Student: The target is a ChrR-like cupin domain-containing protein: MAKLYRLVSFLTLVAPTAGAEHGGMSETLEGPETPGYTWSELATAPSRALFPGIRLRPLWVGDNGASAQVVEIDPGACWEGIDVHEPGPEEVYVVSGTFNDGARDYPAGTFIHAPAGSWHVPQSRTGCVLFVFYPEG

The starting binder is a nanobody: QVQLVESGGGLVQPGGRLRLSCAASGFTFSTYAAQWYRQSPGTERELVAAISSRGKPLDYGDSVKGRFTISRDNAKTTVYLEMNSLKPEDTATYYCSASKNKILYWGRGTQVTVSS

Co-folded model of the target and the binder:
């Protein structure tokens, strides 16, 4: 109840379409109430510097240790060491730019599954933005 | 507070051996991978060896393969580097590191000098 109200209150600052003024047009369909939803917007997510030119923006942490975050890599920035995926795998989606893992380039729109225990050296000549998910922590 | 403290560095003759230790405290070491890096004046830091949280070696630098062995003892919260057949080129400050996903901790380093 309170969470849905705050979600709706946030969205109503953008004034959702009121069908009364649109005569003859379809109204937006209502979705079900979904208590337990949380969300984060990238623009307001806190930023944590990891290395020169590399930032991490946490988005979500689950009860079982799973987590989601965005990693931003400036042009020419490189991880200062190796990035080891522990305890579980790392799922990566390249949101923008070109990601390099130390061995190959991955353009925007690429999904990468990195098995548990694997490692890479995150970097980018052009700069990139990554969505990173740890399903098992 | 998180700490990684290296020890066991020193002066050794070419062909000699050393064992470095890195004692970890202030975090759950057993869920972190661990690494050794080294850096000589005027060079970039380089990976020497890496080991998984469960004790499986993950990688060795090409110049140390067959001479160095990384190991760990999670009960003692310590990672080790056995260094054999040391060469003057191995002279560097050696740094311990622990990592878990995007979390990274560093030690202050220990000096190894291999003098002819």
């Amino acid at each position: 109840m309170a969470k849905l109200y705050r979600l709706v209150s946030f969205l109503t600052l953008v004034a959702p379409t009121a069908g009364a003024e649109h005569g003859g047009m379809s109204e937006t369909l209502e979705g079900p109430e979904t208590p337990g939803y949380t969300w984060s917007e990238l623009a307001t997510a806190p930023s944590r510097a990891l290395f020169p030119g590399i930032r991490l923006r946490p988005l979500w942490v689950g009860d079982n240790g799973a987590s989601a975050q965005v990693v931003e890599i400036d042009p020419g920035a490189c991880w200062e060491g190796i990035d080891v995926h522990e305890p579980g795998p790392e799922e990566v989606y390249v949101v923008s730019g070109t990601f390099n893992d130390g061995a190959r380039d991955y353009p925007a729109g690429t999904f990468i599954h990195a098995p548990a225990g694997s490692w890479h050296v995150p970097q980018s000549r052009t700069g990139c933005v990554l969505f990173v998910f740890y399903p098992e922590g | 507070q998180v700490q990684l403290v290296e020890s066991g560095g020193g002066l050794v003759q070419p062909g000699g051996r050393l064992r470095l230790s890195c004692a970890a405290s202030g975090f759950t070491f057993s869920t972190y991978a661990a690494q050794w890096y080294r850096q000589s004046p005027g060079t970039e830091r380089e990976l020497v060896a890496a080991i998984s949280s469960r004790g499986k070696p993950l990688d060795y630098g090409d110049s140390v393969k067959g001479r160095f062995t990384i190991s760990r003892d999670n009960a003692k919260t310590t990672v080790y580097l056995e260094m054999n057949s040391l060469k003057p080129e191995d002279t560097a400050t050696y740094y311990c590191s622990a990592s878990k996903n995007k979390i990274l901790y560093w030690g202050r380093g220990t000096q190894v000098t291999v003098s002819s």

Where do they meet?

Tutor: Mainly along the target's Glu80 to Glu86, which the nanobody's framework and CDR loops contact. CDR3 also reaches the target's Phe51, Glu90 and Tyr134. Numbering runs sequentially along each chain, without an antibody scheme. All structures and changes in binding here are computed, not measured.

Student: What happens with tyrosine in place of the binder's Asn101, in CDR3?

Tutor: It is predicted to be very damaging. Asn101 hydrogen-bonds to the backbone of the target's Val84 and Glu86 and rests against Tyr134. The variant has no reliable placement, so the cause is unclear. The start remains the running best.

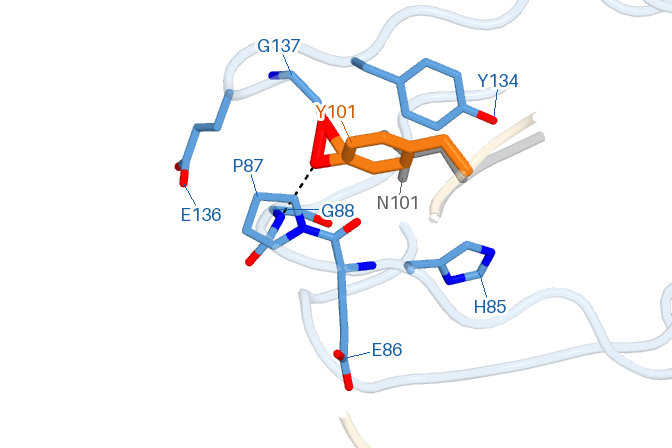
Tyrosine (orange) in place of Asn101 (gray), with target residues in blue, including Glu86, Pro87 and Tyr134. In every panel, a dashed line is a polar contact in that particular model; the description keeps to bonds found in a majority of the models.

Student: And glycine in place of Asn101, with alanine in place of Ser52 and phenylalanine in place of Leu58 in CDR2?

Tutor: Much less likely to bind, by the model. Ser52 only grazes the target's Glu86, while Leu58 lies against Val84. Glycine removes the side chain that meets Tyr134, but without a trustworthy complex no single mutation can be blamed.

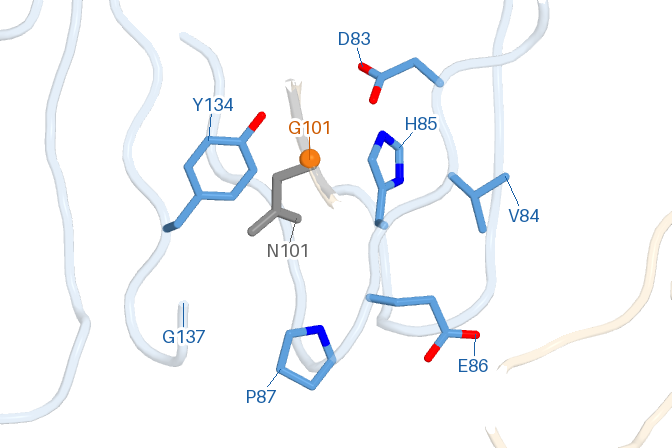
Glycine in place of Asn101, near the target's Val84, Glu86 and Tyr134.

Student: What about glycine in place of Ser52, glutamine in place of Ser99 and tyrosine in place of Asn101?

Tutor: This variant is predicted to bind far more tightly and becomes the running best. In CDR3, Ser99 hardly reaches the target's Val84, whereas the longer Gln99 hydrogen-bonds to its backbone and to Asp83. Tyr101 lies against the target's Glu86, Pro87, Gly88, Tyr134 and Gly137, bonding to the backbone of both glycines. Gly52 still only grazes Glu86. Since tyrosine alone fared badly, it seems to need one or both companions.

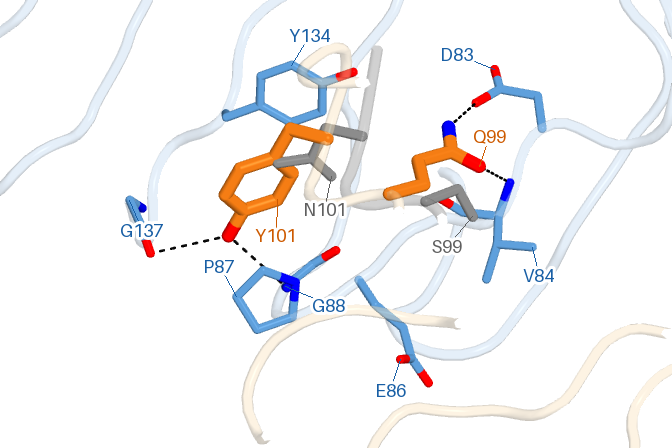
Tyrosine in place of Asn101 and glutamine in place of Ser99, with the target's Asp83, Val84, Pro87 and Tyr134.

Student: From there, tyrosine in place of Leu58 and isoleucine in place of Leu104?

Tutor: The pair is expected to hurt badly. These leucines make hydrophobic contacts with the target, Leu58 with Val84 and CDR3's Leu104 with Phe51. A bulkier ring or a differently branched side chain may fit poorly, though no dependable complex shows this.

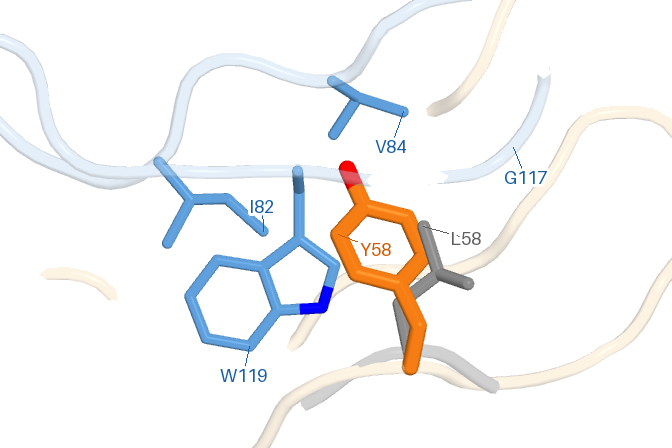
Tyrosine in place of Leu58, overlaid on the earlier pose near the target's Val84 and Trp119.

Student: Suppose tyrosine in place of Leu58 comes with alanine in place of Thr31 and glycine in place of Ser53?

Tutor: Predicted binding is far worse, with no convincing placement. Thr31, in CDR1, only brushes the target's Pro87, but Ser53, in CDR2, hydrogen-bonds to Glu86 through side chain and backbone. Glycine cannot supply the side-chain bond, and Tyr58 may also contribute.

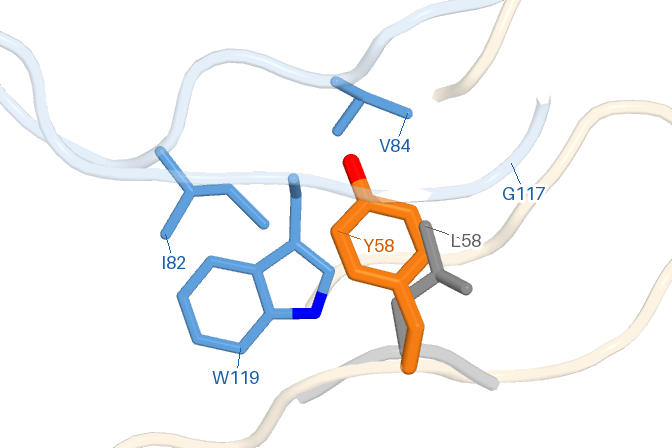
Tyrosine in place of Leu58, superimposed on the earlier pose beside the target's Ile82 and Val84.

Student: How about aspartate in place of Ala33, serine in place of Ala50 and glycine in place of Leu104?

Tutor: They are predicted to be severely damaging, and the model cannot settle on a complex. The original residues touch the target's Val84, Ile82 and Phe51, respectively. Adding charge or polarity and deleting a side chain plausibly spoils these hydrophobic contacts.

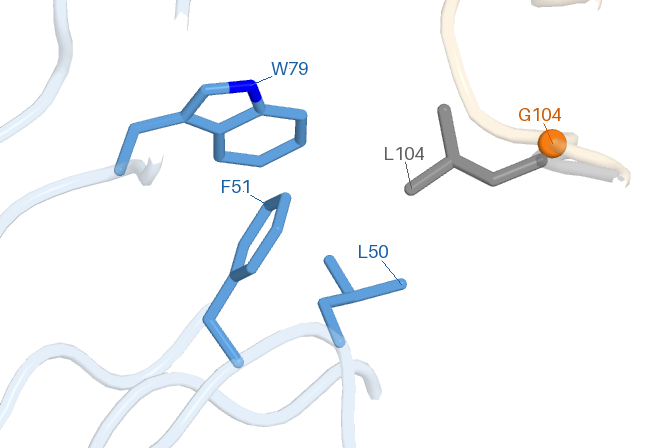
Glycine in place of Leu104, set on the earlier pose near the target's Leu50, Phe51 and Trp79.

Student: Next, serine in place of Gly52, arginine in place of Lys100 and asparagine in place of Tyr101?

Tutor: That is predicted to bind more weakly. Ser52 grazes the target's Glu86 as glycine does, and Arg100 meets Pro87 as lysine does. Asn101 keeps Tyr134 but loses the ring's packing against Glu86 through Gly88 and the bond to Gly88, which probably contributes.

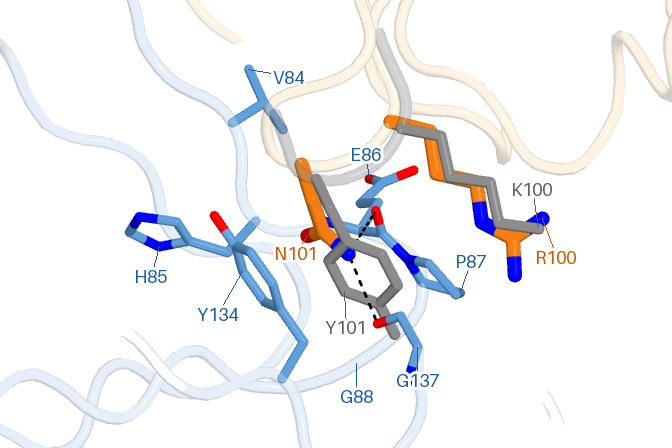
Asparagine in place of Tyr101 and arginine in place of Lys100, near the target's Pro87, Gly88 and Tyr134.

Student: And tyrosine in place of Ser53, with tryptophan in place of Tyr101?

Tutor: By the model, binding becomes much less likely. Both positions hydrogen-bond to the target's Glu86 in the running best, and both grow larger. Crowding is possible, but the variant's position is too uncertain to tell.

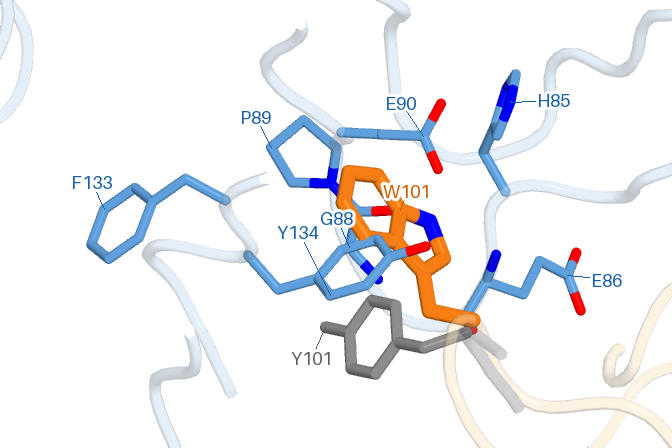
Tryptophan in place of Tyr101, overlaid on the earlier pose near the target's Glu86, Gly88 and Tyr134.

Student: What does threonine in place of Asp59 do, in CDR2?

Tutor: It is predicted to be advantageous and joins the running best. Both residues lie against the target's Trp119, and a neutral side chain with a methyl group may suit that ring better than a carboxylate. Elsewhere, the binder's Ala33 gains contact with Glu86, while its Ala50 leaves Ile82.

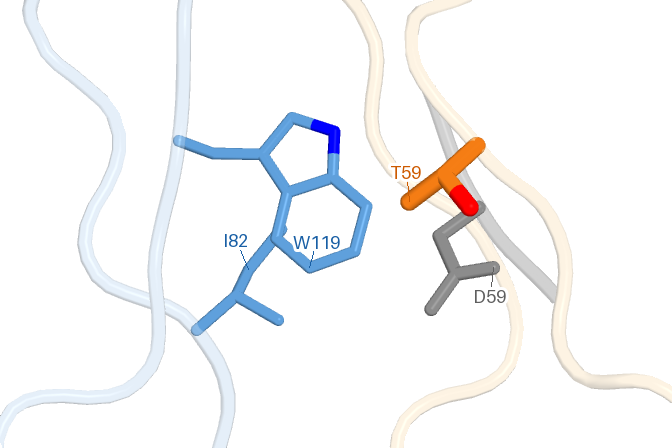
Threonine in place of Asp59, with the target's Ile82 and Trp119.

Student: Then isoleucine in place of Thr31, with tryptophan in place of Tyr101?

Tutor: The variant is predicted to bind much worse. Ile31, like threonine, only skims the target's Glu86 and Pro87. Trp101 keeps Tyr134 and Gly137 and reaches Gly65 and Ser67, but gives up packing on Glu86 through Gly88 and the bond to Gly88. Tyrosine's shape and hydroxyl seem better suited there.

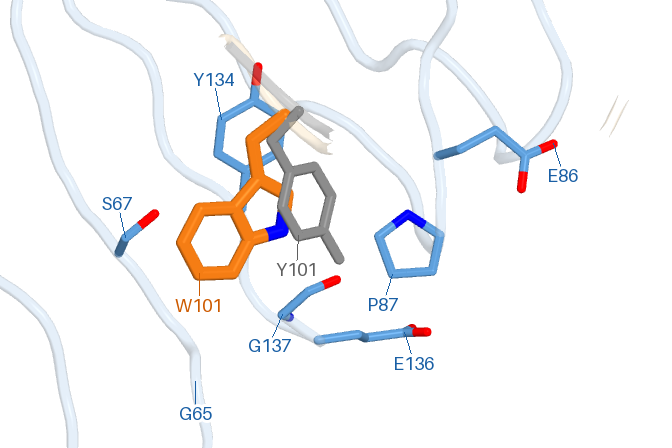
Tryptophan in place of Tyr101, among the target's Gly65, Ser67, Tyr134 and Gly137.

Student: What of alanine in place of Gly52, glycine in place of Leu58 and threonine in place of Lys102?

Tutor: These are expected to hurt greatly, leaving no credible complex. Lys102, in CDR3, runs along the target's Leu56, Trp79 and Tyr134 and forms salt bridges with Asp83 and Glu90. Threonine lacks both the reach and the charge, although losing Leu58's contact with Val84 could matter too.

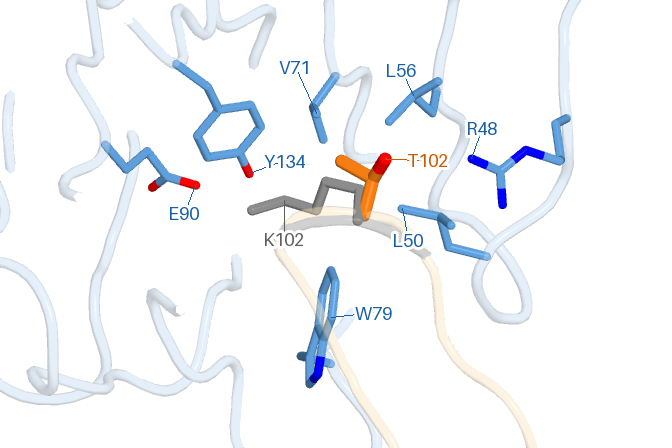
Threonine in place of Lys102, set on the earlier pose near the target's Trp79, Glu90 and Tyr134.

Student: And proline in place of Ala33, with asparagine in place of Ser53?

Tutor: Binding is predicted to be far weaker. Pro33 keeps alanine's contacts with the target's Val84 and Glu86, but Asn53 loses serine's side-chain bond to Glu86. The binder's Tyr101 also loses its backbone bond to Glu86, and its Arg45 a salt bridge with Glu80, suggesting a wider disturbance.

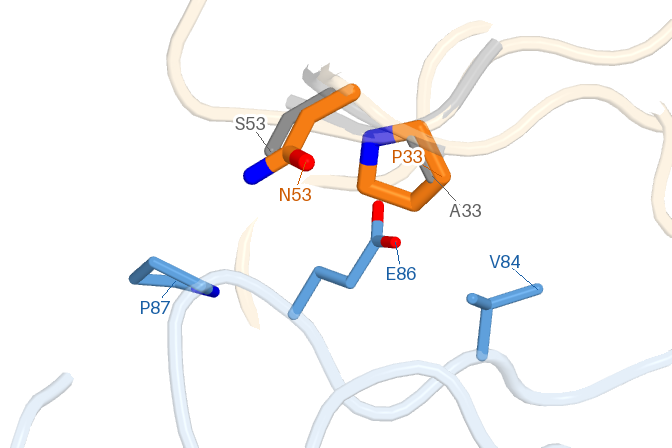
Proline in place of Ala33 and asparagine in place of Ser53, by the target's Val84, Glu86 and Pro87.

Student: How does phenylalanine in place of Leu104 fare?

Tutor: It is predicted to bind worse. Leucine touches the target's Phe51 and Trp79, while phenylalanine keeps only Trp79. This patch apparently wants a particular shape as well as hydrophobicity.

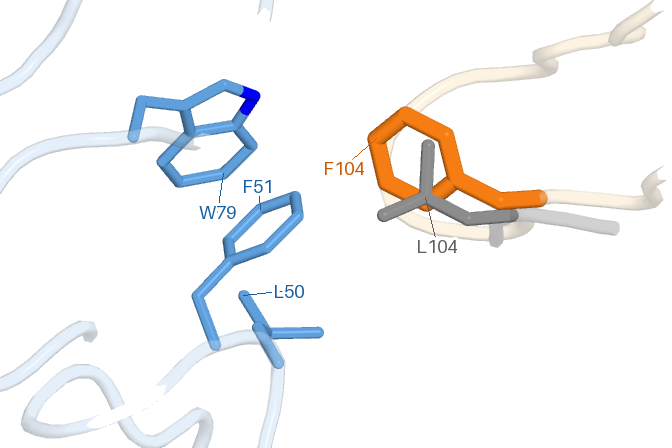
Phenylalanine in place of Leu104, with the target's Leu50, Phe51 and Trp79.

Student: What about arginine in place of Thr31 and histidine in place of Ser53?

Tutor: Together they are expected to help, and both enter the running best. Where threonine makes only glancing contact, Arg31 lies against the target's Pro87 and hydrogen-bonds to the backbone of Gly137. His53 preserves serine's bonds to Glu86 and adds packing on Glu86 and Pro87. Either or both could account for the gain.

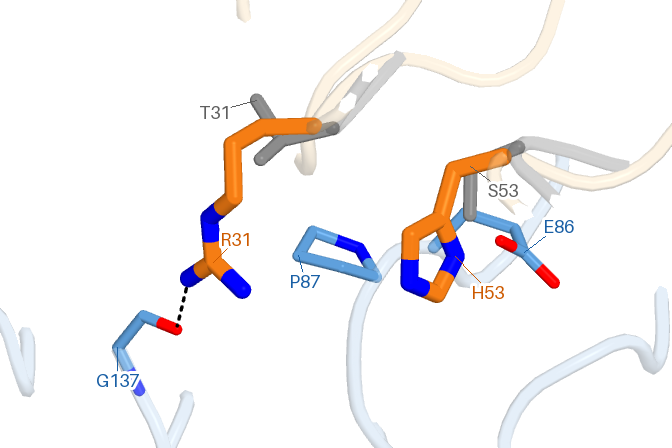
Histidine in place of Ser53 and arginine in place of Thr31, with the target's Glu86, Pro87 and Gly137.

Student: And asparagine in place of Tyr101, alone?

Tutor: That is predicted to be highly damaging. Asn101 merely brushes the target's Leu56 and Ser67, losing tyrosine's packing and hydrogen bonds. The binder's Arg31 also loses Gly137, and its His53 loses Pro87, so the ring appears to support other contacts in this design.

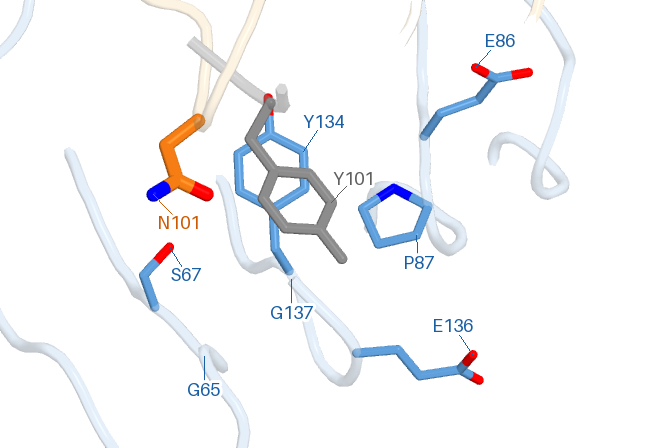
Asparagine in place of Tyr101, with the target's Ser67, Glu86, Pro87 and Tyr134.

Student: Which design is best overall?

Tutor: The one carrying Arg31, Gly52, His53, Thr59, Gln99 and Tyr101. It is predicted to bind far better than the start, with a confidently modelled interface.

Its sequence is: QVQLVESGGGLVQPGGRLRLSCAASGFTFSRYAAQWYRQSPGTERELVAAIGHRGKPLTYGDSVKGRFTISRDNAKTTVYLEMNSLKPEDTATYYCSAQKYKILYWGRGTQVTVSS

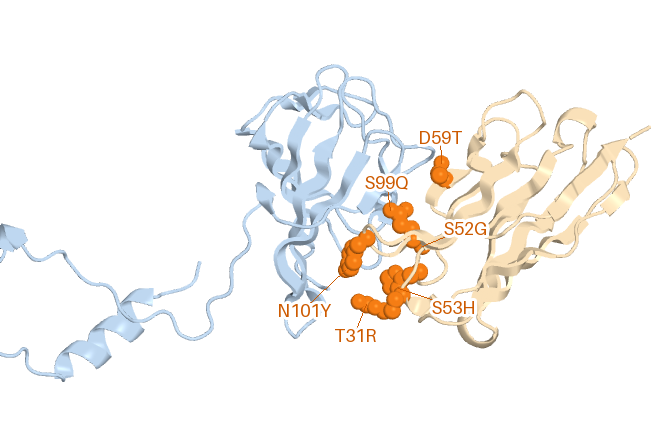
The final complex, with the target pale blue, the binder pale orange and the changed side chains as orange spheres.

Student: So what does this target want from a binder?

Tutor: The predictions favor a close fit along the target's Asp83 to Gly88. On the binder, that means tyrosine at 101, accompanied by Gln99 and Gly52, and a side chain at 53 that hydrogen-bonds to Glu86, preferably histidine paired with Arg31. They favor keeping the long, positive Lys102 for the target's Asp83 and Glu90, and placing neutral Thr59 against its Trp119. Hydrophobic contacts come from the binder's Ala33 and Leu58 on Val84, Leu47 on Ile82, and Leu104 on Phe51 and Trp79.

In this setting, they disfavor asparagine at 101 and phenylalanine at 104. Tryptophan at 101 and replacements at 33, 58 or 102 also look risky, though those appear only alongside other mutations.